Nanobody variants against the PH domain of zebrafish pleckstrin homology domain-containing family J member 1

The binder, a 113-residue nanobody, covers a patch of β-strands and adjoining loops on the PH domain of pleckstrin homology domain-containing family J member 1 from Danio rerio. This surface mixes acidic side chains with basic and small aliphatic ones. All structures and outcomes described here come from computation rather than experimental measurement.

Target sequence: PTQRAAELGMRGPKKGDVVKKRFVKLIVNFLFYFRTDEDEPIGALLLEQCRVEREDLQVFSIVFLDEAERKYLFECDSQEQCAEWIDAIIKASY

Starting nanobody: DVQLQASGGGSVQAGGSLRLSCVASQNIYDFYSMGWYRQVPGSQRERVALIRSDGPKYAGSVEGRFTISRDNAKNSIYLQMNNLKPEDSAVYYCRALDSRIYWGQGTQVTVSS

This is the structural model for those sequences.
């Protein structure tokens, strides 16, 4: 079952990537992301070998500890929502 | 690179009003979000207001008193601050987000009791 879902601003790790609105779902230890109103995910992040960092009051990032050190950026609607997402992702990454 | 220039700060008595402006060096349609943050020495910056395509969002402490708006023709956002209180005193920073977070240099607001 879905542990958490929301529309967030999301940016991928590649040079030139920009923040876009995505529907983001946390399911067990996967973070799935979708274009708005679509059933097929754009992709999924396996929350292993990663760390979560707070970039500012409503922005967090997930950095994967692979050779590329891929970094995904997420903007929340509030400081509280950001804290809740960070906590959930940390717990899911165990 | 993106530059943000904030202005309009100053000193006012409690109950007064100020209007902050932030001019961007590029078309503000290109940003996912823009907003206003404030900071007092020794504390973390806090979000005051944020504007995206789905409209404005405000910190609870300023809701009903502050209004964020944008003027795409002038590549600017504004913060109308009414009924100012001494606790609103801070350096106010303009912020924008697209691929990265961009910060302006800030403008001082001082509210005297």
């Amino acid at each position: 079952p879905t542990q958490r879902a929301a529309e967030l601003g999301m940016r991928g790790p590649k040079k030139g990537d920009v923040v876009k609105k995505r529907f983001v779902k946390l399911i067990v230890n996967f973070l799935f992301y979708f274009r708005t109103d679509e059933d097929e995910p754009i992709g999924a992040l396996l929350l292993e070998q990663c760390r979560v960092e707070r970039e500012d009051l409503q922005v967090f990032s997930i950095v994967f500890l692979d050779e590329a050190e891929r970094k995904y950026l997420f903007e929340c609607d509030s400081q509280e929502q950001c804290a809740e997402w960070i906590d959930a992702i940390i717990k899911a990454s165990y | 690179d993106v530059q943000l220039q904030a202005s309009g700060g100053g000193s006012v008595q409690a109950g007064g009003s100020l209007r902050l402006s932030c001019v961007a060096s590029q078309n503000i349609y290109d940003f996912y979000s823009m907003g206003w943050y404030r900071q007092v020495p020794g504390s973390q910056r806090e979000r005051v207001a944020l504007i995206r395509s789905d409209g404005p969002k405000y910190a609870g402490s300023v809701e009903g008193r502050f209004t964020i708006s944008r003027d795409n023709a002038k590549n600017s956002i504004y913060l109308q601050m009414n009924n100012l209180k001494p606790e609103d005193s801070a350096v106010y920073y303009c912020r924008a987000l697209d691929s990265r977070i961009y910060w302006g240099q800030g403008t001082q607001v001082t509210v005297s009791s």

Numbering runs sequentially along each chain, without an antibody scheme. In the starting model, the binder's CDR1 and CDR3 lie against the target's V19 and its surroundings, CDR2 and CDR3 arginines meet the target's D56, E75 and D77, and framework residues Y37 and R47 reach the target loop containing L57 and Q58. Each variant makes one substitution in the baseline, the best design up to that point.

1. The predicted effect of L50G on target engagement is an improvement over the starting design. In CDR2, L50 only grazes the target's Q58 and E75, and glycine keeps no stable contact. Elsewhere, the binder's R45 now packs against the target's L57, and its K57 forms a salt bridge with the target's D77. Removing a bulky nonpolar group from this polar spot may let the neighbours settle better. G50 enters the baseline.

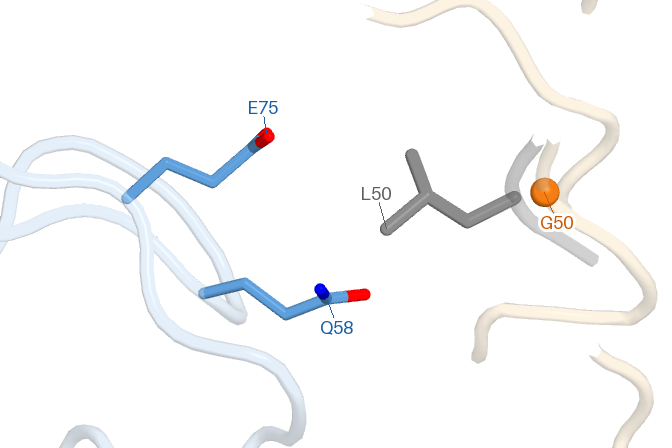
L50G near the target's Q58 and E75, with the old side chain in gray, the new residue in orange and target residues in blue. The close-ups each come from a single predicted structure, whose polar contacts are dashed; the description keeps to bonds found in a majority of the models.

2. Bearing the Y32I substitution, the binder is predicted to bind the target much less strongly. Y32, in CDR1, rests against the target's G9, V19, K20, K21 and E75, whereas the isoleucine variant has no reliable placement on the target. A short, branched side chain probably cannot cover the same ground as a flat ring. The baseline keeps Y32.

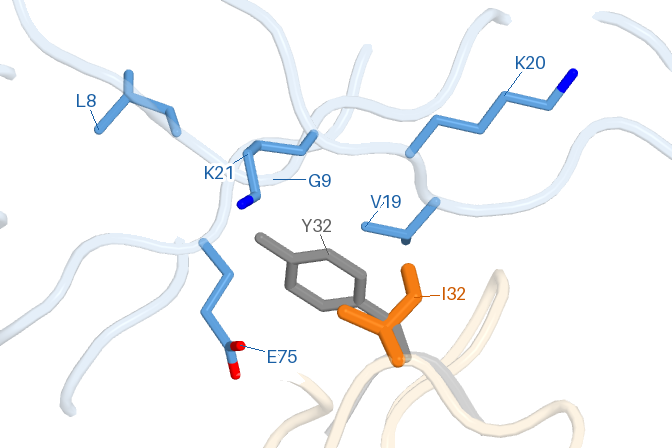
Y32I laid onto the earlier design's pose, with target residues L8, G9, V19, K20, K21 and E75.

3. Against the target, Y32F makes for a far worse predicted binder. Phenylalanine retains the ring that lies on the target's G9, V19, K20, K21 and E75, yet the model cannot settle on a binding mode. Only the hydroxyl is missing, which suggests that this partly polar site needs more than aromatic bulk. Tyrosine stays.

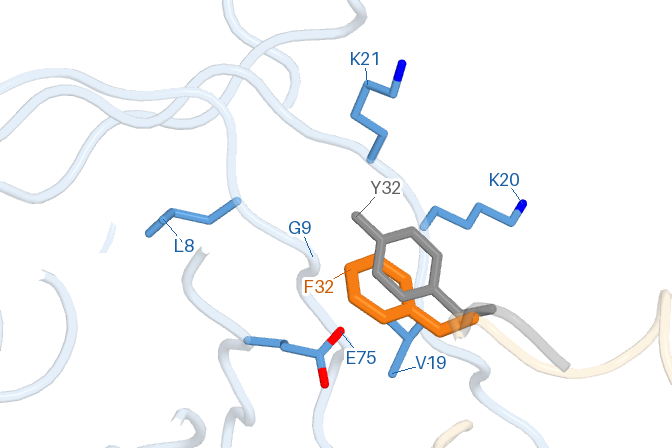
Y32F superposed on the earlier pose, beside the target's L8, G9, V19, K20, K21 and E75.

4. With S99N, predicted target engagement improves relative to the baseline. Serine and asparagine at this CDR3 position both hydrogen-bond through their backbone to the target's R11, so the contacts do not explain the gain. Asparagine may suit the local loop shape better. N99 is carried forward alongside G50.

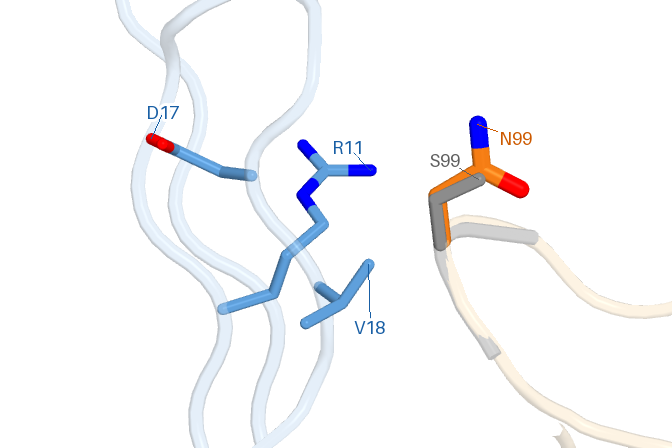
S99N with the target's R11, D17 and V18.

5. Carrying G50L, the binder is expected to bind much less strongly. The substitution restores the original CDR2 leucine, which again only brushes the target's Q58 and E75 where glycine makes no lasting contact. The preference for glycine therefore holds with N99 present, consistent with leucine taking up room while offering little to these polar residues. G50 remains.

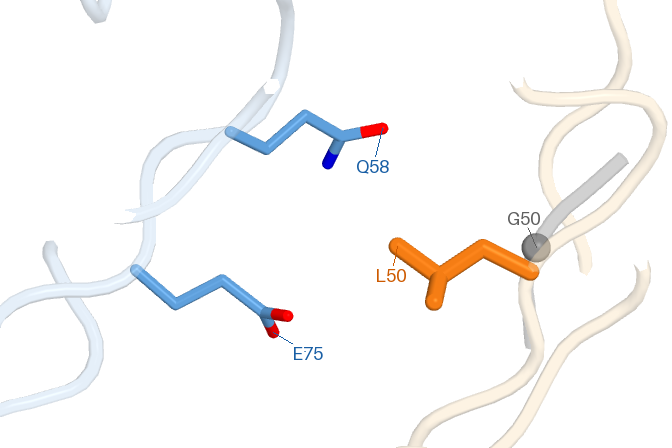
G50L beside the target's Q58 and E75.

6. P56T makes for a worse binder in the prediction. Neither proline nor threonine at this CDR2 position holds a contact with the target. However, the binder's R52 loses its salt bridge to the target's E75, while the binder's D54 gains one with the target's K21. The effect looks indirect, perhaps because proline's constrained backbone helps position the loop. The baseline retains P56.

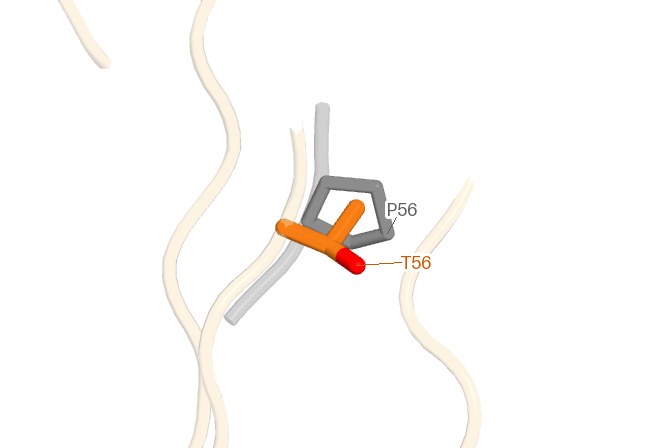
P56T, with no target residue near enough to be drawn.

7. Under R52N, modelled target engagement falls far below the baseline. R52 in CDR2 forms salt bridges with the target's E75 and D77, but the shorter, neutral asparagine has no stable partner. The backbone hydrogen bond from the binder's D98 to the target's V19 also disappears. A new salt bridge between the binder's D54 and the target's K21 does not compensate, suggesting that the acidic patch needs arginine's charge and reach. R52 is kept.

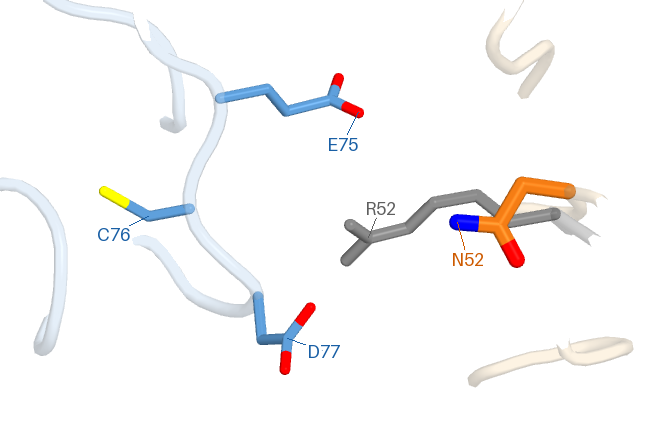
R52N with the target's E75, C76 and D77.

8. Bearing K57P, the binder is predicted to bind far more weakly. The CDR2 lysine pairs with the target's D77, and the proline variant yields no trustworthy pose. Proline removes the positive charge and also restricts the backbone directly after the binder's P56, so either change could be responsible. K57 stays.

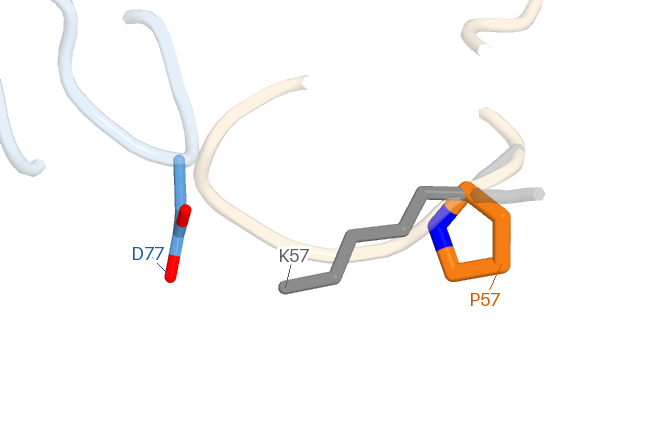
K57P laid onto the earlier pose, next to the target's D77.

9. Against the target, D98M makes for a better predicted binder. D98 in CDR3 contributes a backbone-to-backbone hydrogen bond with the target's V19. Methionine preserves that bond and adds side-chain packing against the target's V18. A flexible, nonpolar side chain is plausibly a better neighbour for valine than a carboxylate is. M98 joins G50 and N99 in the baseline.

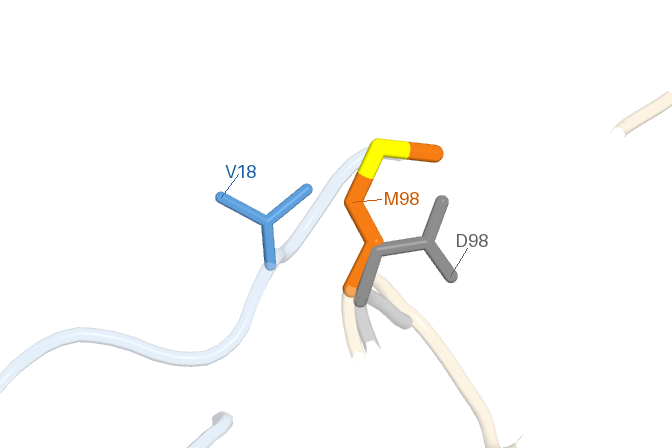
D98M beside the target's V18.

10. The predicted effect of Y32L is a large drop in target engagement. In the current baseline, Y32 hydrogen-bonds to the backbone of the target's G9 as well as packing on G9, V19, K20, K21 and E75. With leucine, no dependable pose emerges. Leucine lacks both the ring and the hydroxyl, and the bond to G9 offers a possible reason why phenylalanine also falls short. Y32 is retained.

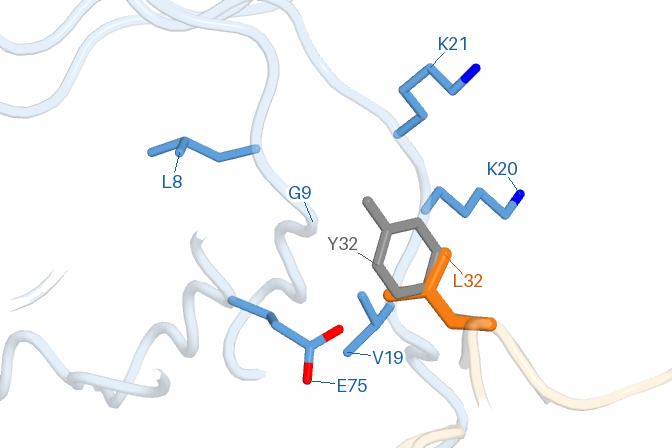
Y32L superposed on the earlier pose, with the target's L8, G9, V19, K20, K21 and E75.

11. With the I101V substitution, the binder is predicted to bind about as strongly as the baseline. I101 in CDR3 packs against the target's E55, D56 and V59, while valine, one carbon smaller, packs only on D56. The extra reach of isoleucine appears to matter little here. With no clear gain, the baseline keeps I101.

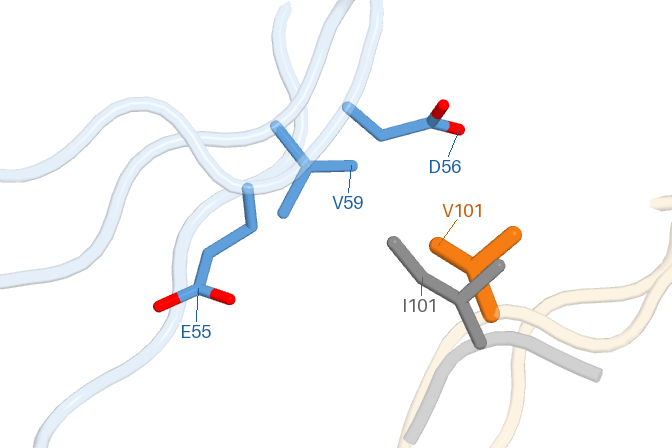
I101V with the target's E55, D56 and V59.

12. R52E makes for a much worse binder in the model. In this baseline, the CDR2 arginine forms its salt bridge with the target's D77, and the glutamate variant cannot be placed with confidence. Reversing the charge removes that pairing and would put a carboxylate near the target's E75 and D77, where repulsion is likely. As with asparagine, the result points to a need for positive charge, and R52 stays.

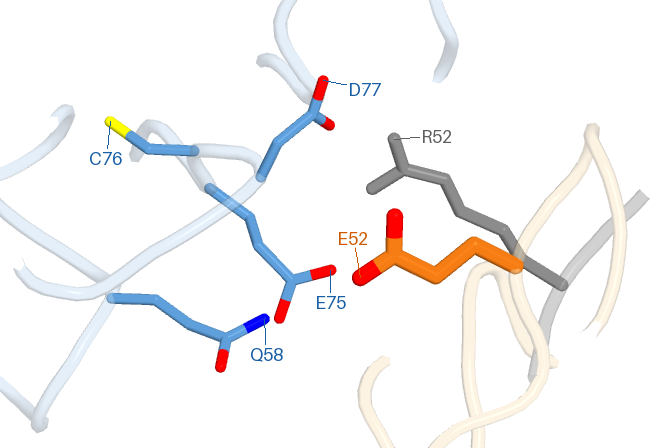
R52E laid onto the earlier pose, with the target's Q58, E75, C76 and D77.

13. With Y32P, computed target engagement is greatly reduced relative to the baseline. The variant has no well-defined binding mode. Proline can supply neither tyrosine's hydrogen bond to the target's G9 backbone nor its broad packing from G9 and V19 across to K20, K21 and E75, and it may also distort CDR1. Tyrosine remains.

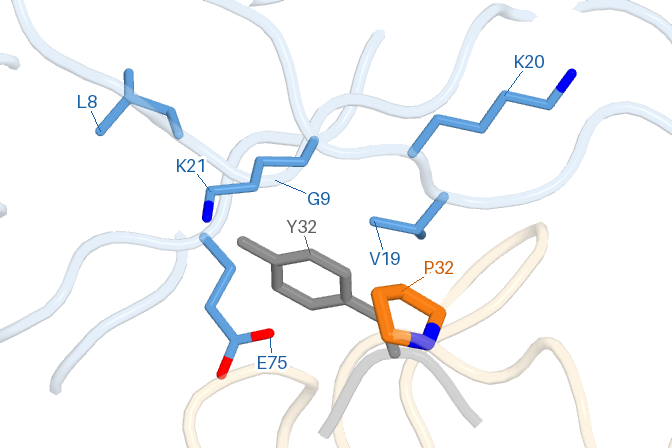
Y32P among the target's L8, G9, V19, K20, K21 and E75.

14. Bearing N99P, the binder is expected to bind the target far less strongly. N99 makes a backbone hydrogen bond to the target's R11, whereas the proline variant gives no reliable complex. Serine and asparagine both support this bond. Proline, with its constrained ring and no backbone NH, probably disrupts the CDR3 conformation that presents it. N99 is kept.

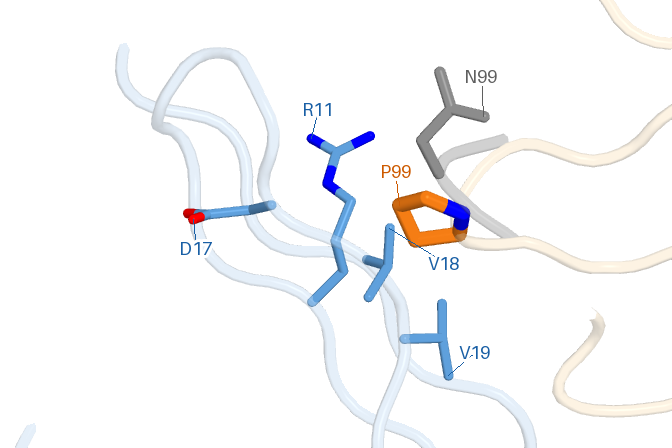
N99P superposed on the earlier pose, near the target's R11, D17, V18 and V19.

15. Against the target, S33G makes for a far worse predicted binder. S33 in CDR1 hydrogen-bonds to the target's E75, and with glycine the pose becomes uncertain. Losing the hydroxyl takes a partner from that carboxylate, and the added flexibility may also loosen the binder's neighbouring Y32. S33 stays.

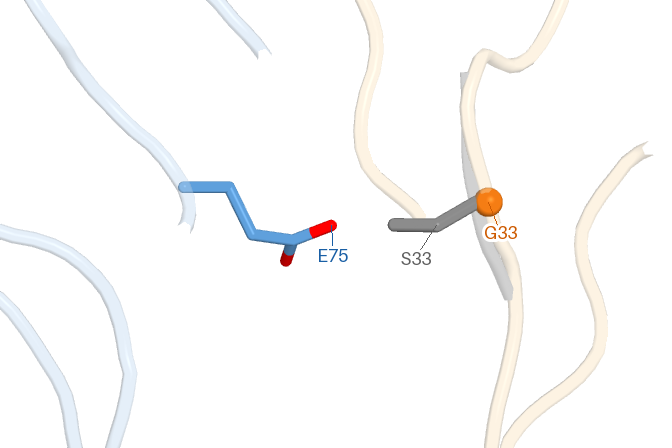
S33G laid onto the earlier pose, beside the target's E75.

16. Predicted target engagement with S53P is reduced relative to the baseline. S53 in CDR2 makes only glancing contact with the target's K21, and proline has no steady contact. The binder's R52 gains a hydrogen bond to the backbone of the target's C76, and its R52 and K57 both pack on the target's D77. These additions do not account for the decline, which may reflect strain in the loop. The baseline retains S53.

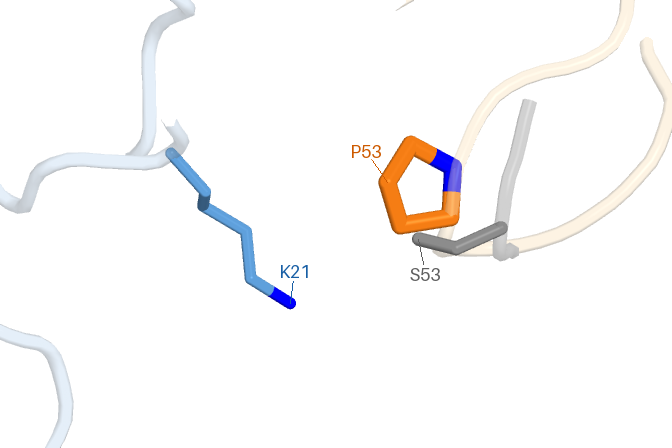
S53P near the target's K21.

The best design overall combines L50G, S99N and D98M. It is predicted to bind far better than the starting nanobody, and its interface is modelled with confidence.

Final sequence: DVQLQASGGGSVQAGGSLRLSCVASQNIYDFYSMGWYRQVPGSQRERVAGIRSDGPKYAGSVEGRFTISRDNAKNSIYLQMNNLKPEDSAVYYCRALMNRIYWGQGTQVTVSS

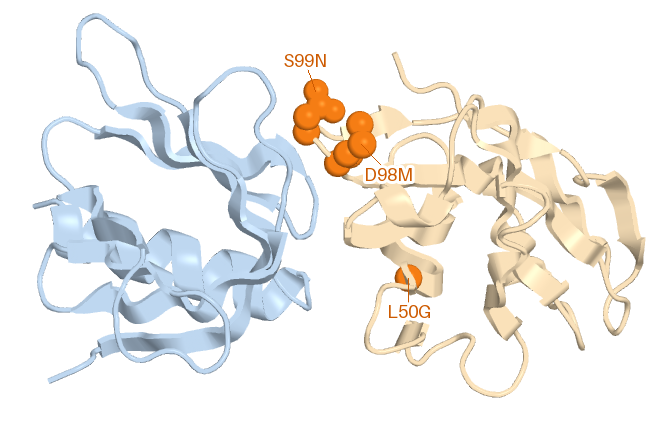
The whole final complex, with the target in pale blue, the binder in pale orange and the side chains that differ from the start as orange spheres.

The predictions favor a binder that answers the target's acidic residues with positive charges and hydrogen-bond donors. R52 and K57 pair with the target's D77, R95 pairs with its D56 and E75, and S33 offers a hydroxyl to E75. They also favor tyrosine at binder position 32, where the ring packs around the target's V19, K20 and K21 and the side chain can reach the G9 backbone.

In CDR3, the models prefer nonpolar methionine at 98 against the target's V18 and asparagine at 99, with backbone hydrogen bonds to the target's V19 and R11 intact. Either isoleucine or valine serves at 101. The binder's L97 packs on the target's V19 and E75, and framework residues Y37, Q44 and R47 hold the target's L57 and Q58. Like R95, these residues are not varied, so their importance is inferred from contacts alone.

The predictions favor leaving binder position 50 as glycine and keeping proline at 56. They disfavor leucine at 50, any of the tested replacements for Y32, a neutral or acidic residue at 52, glycine at 33, and new prolines at 53, 57 or 99.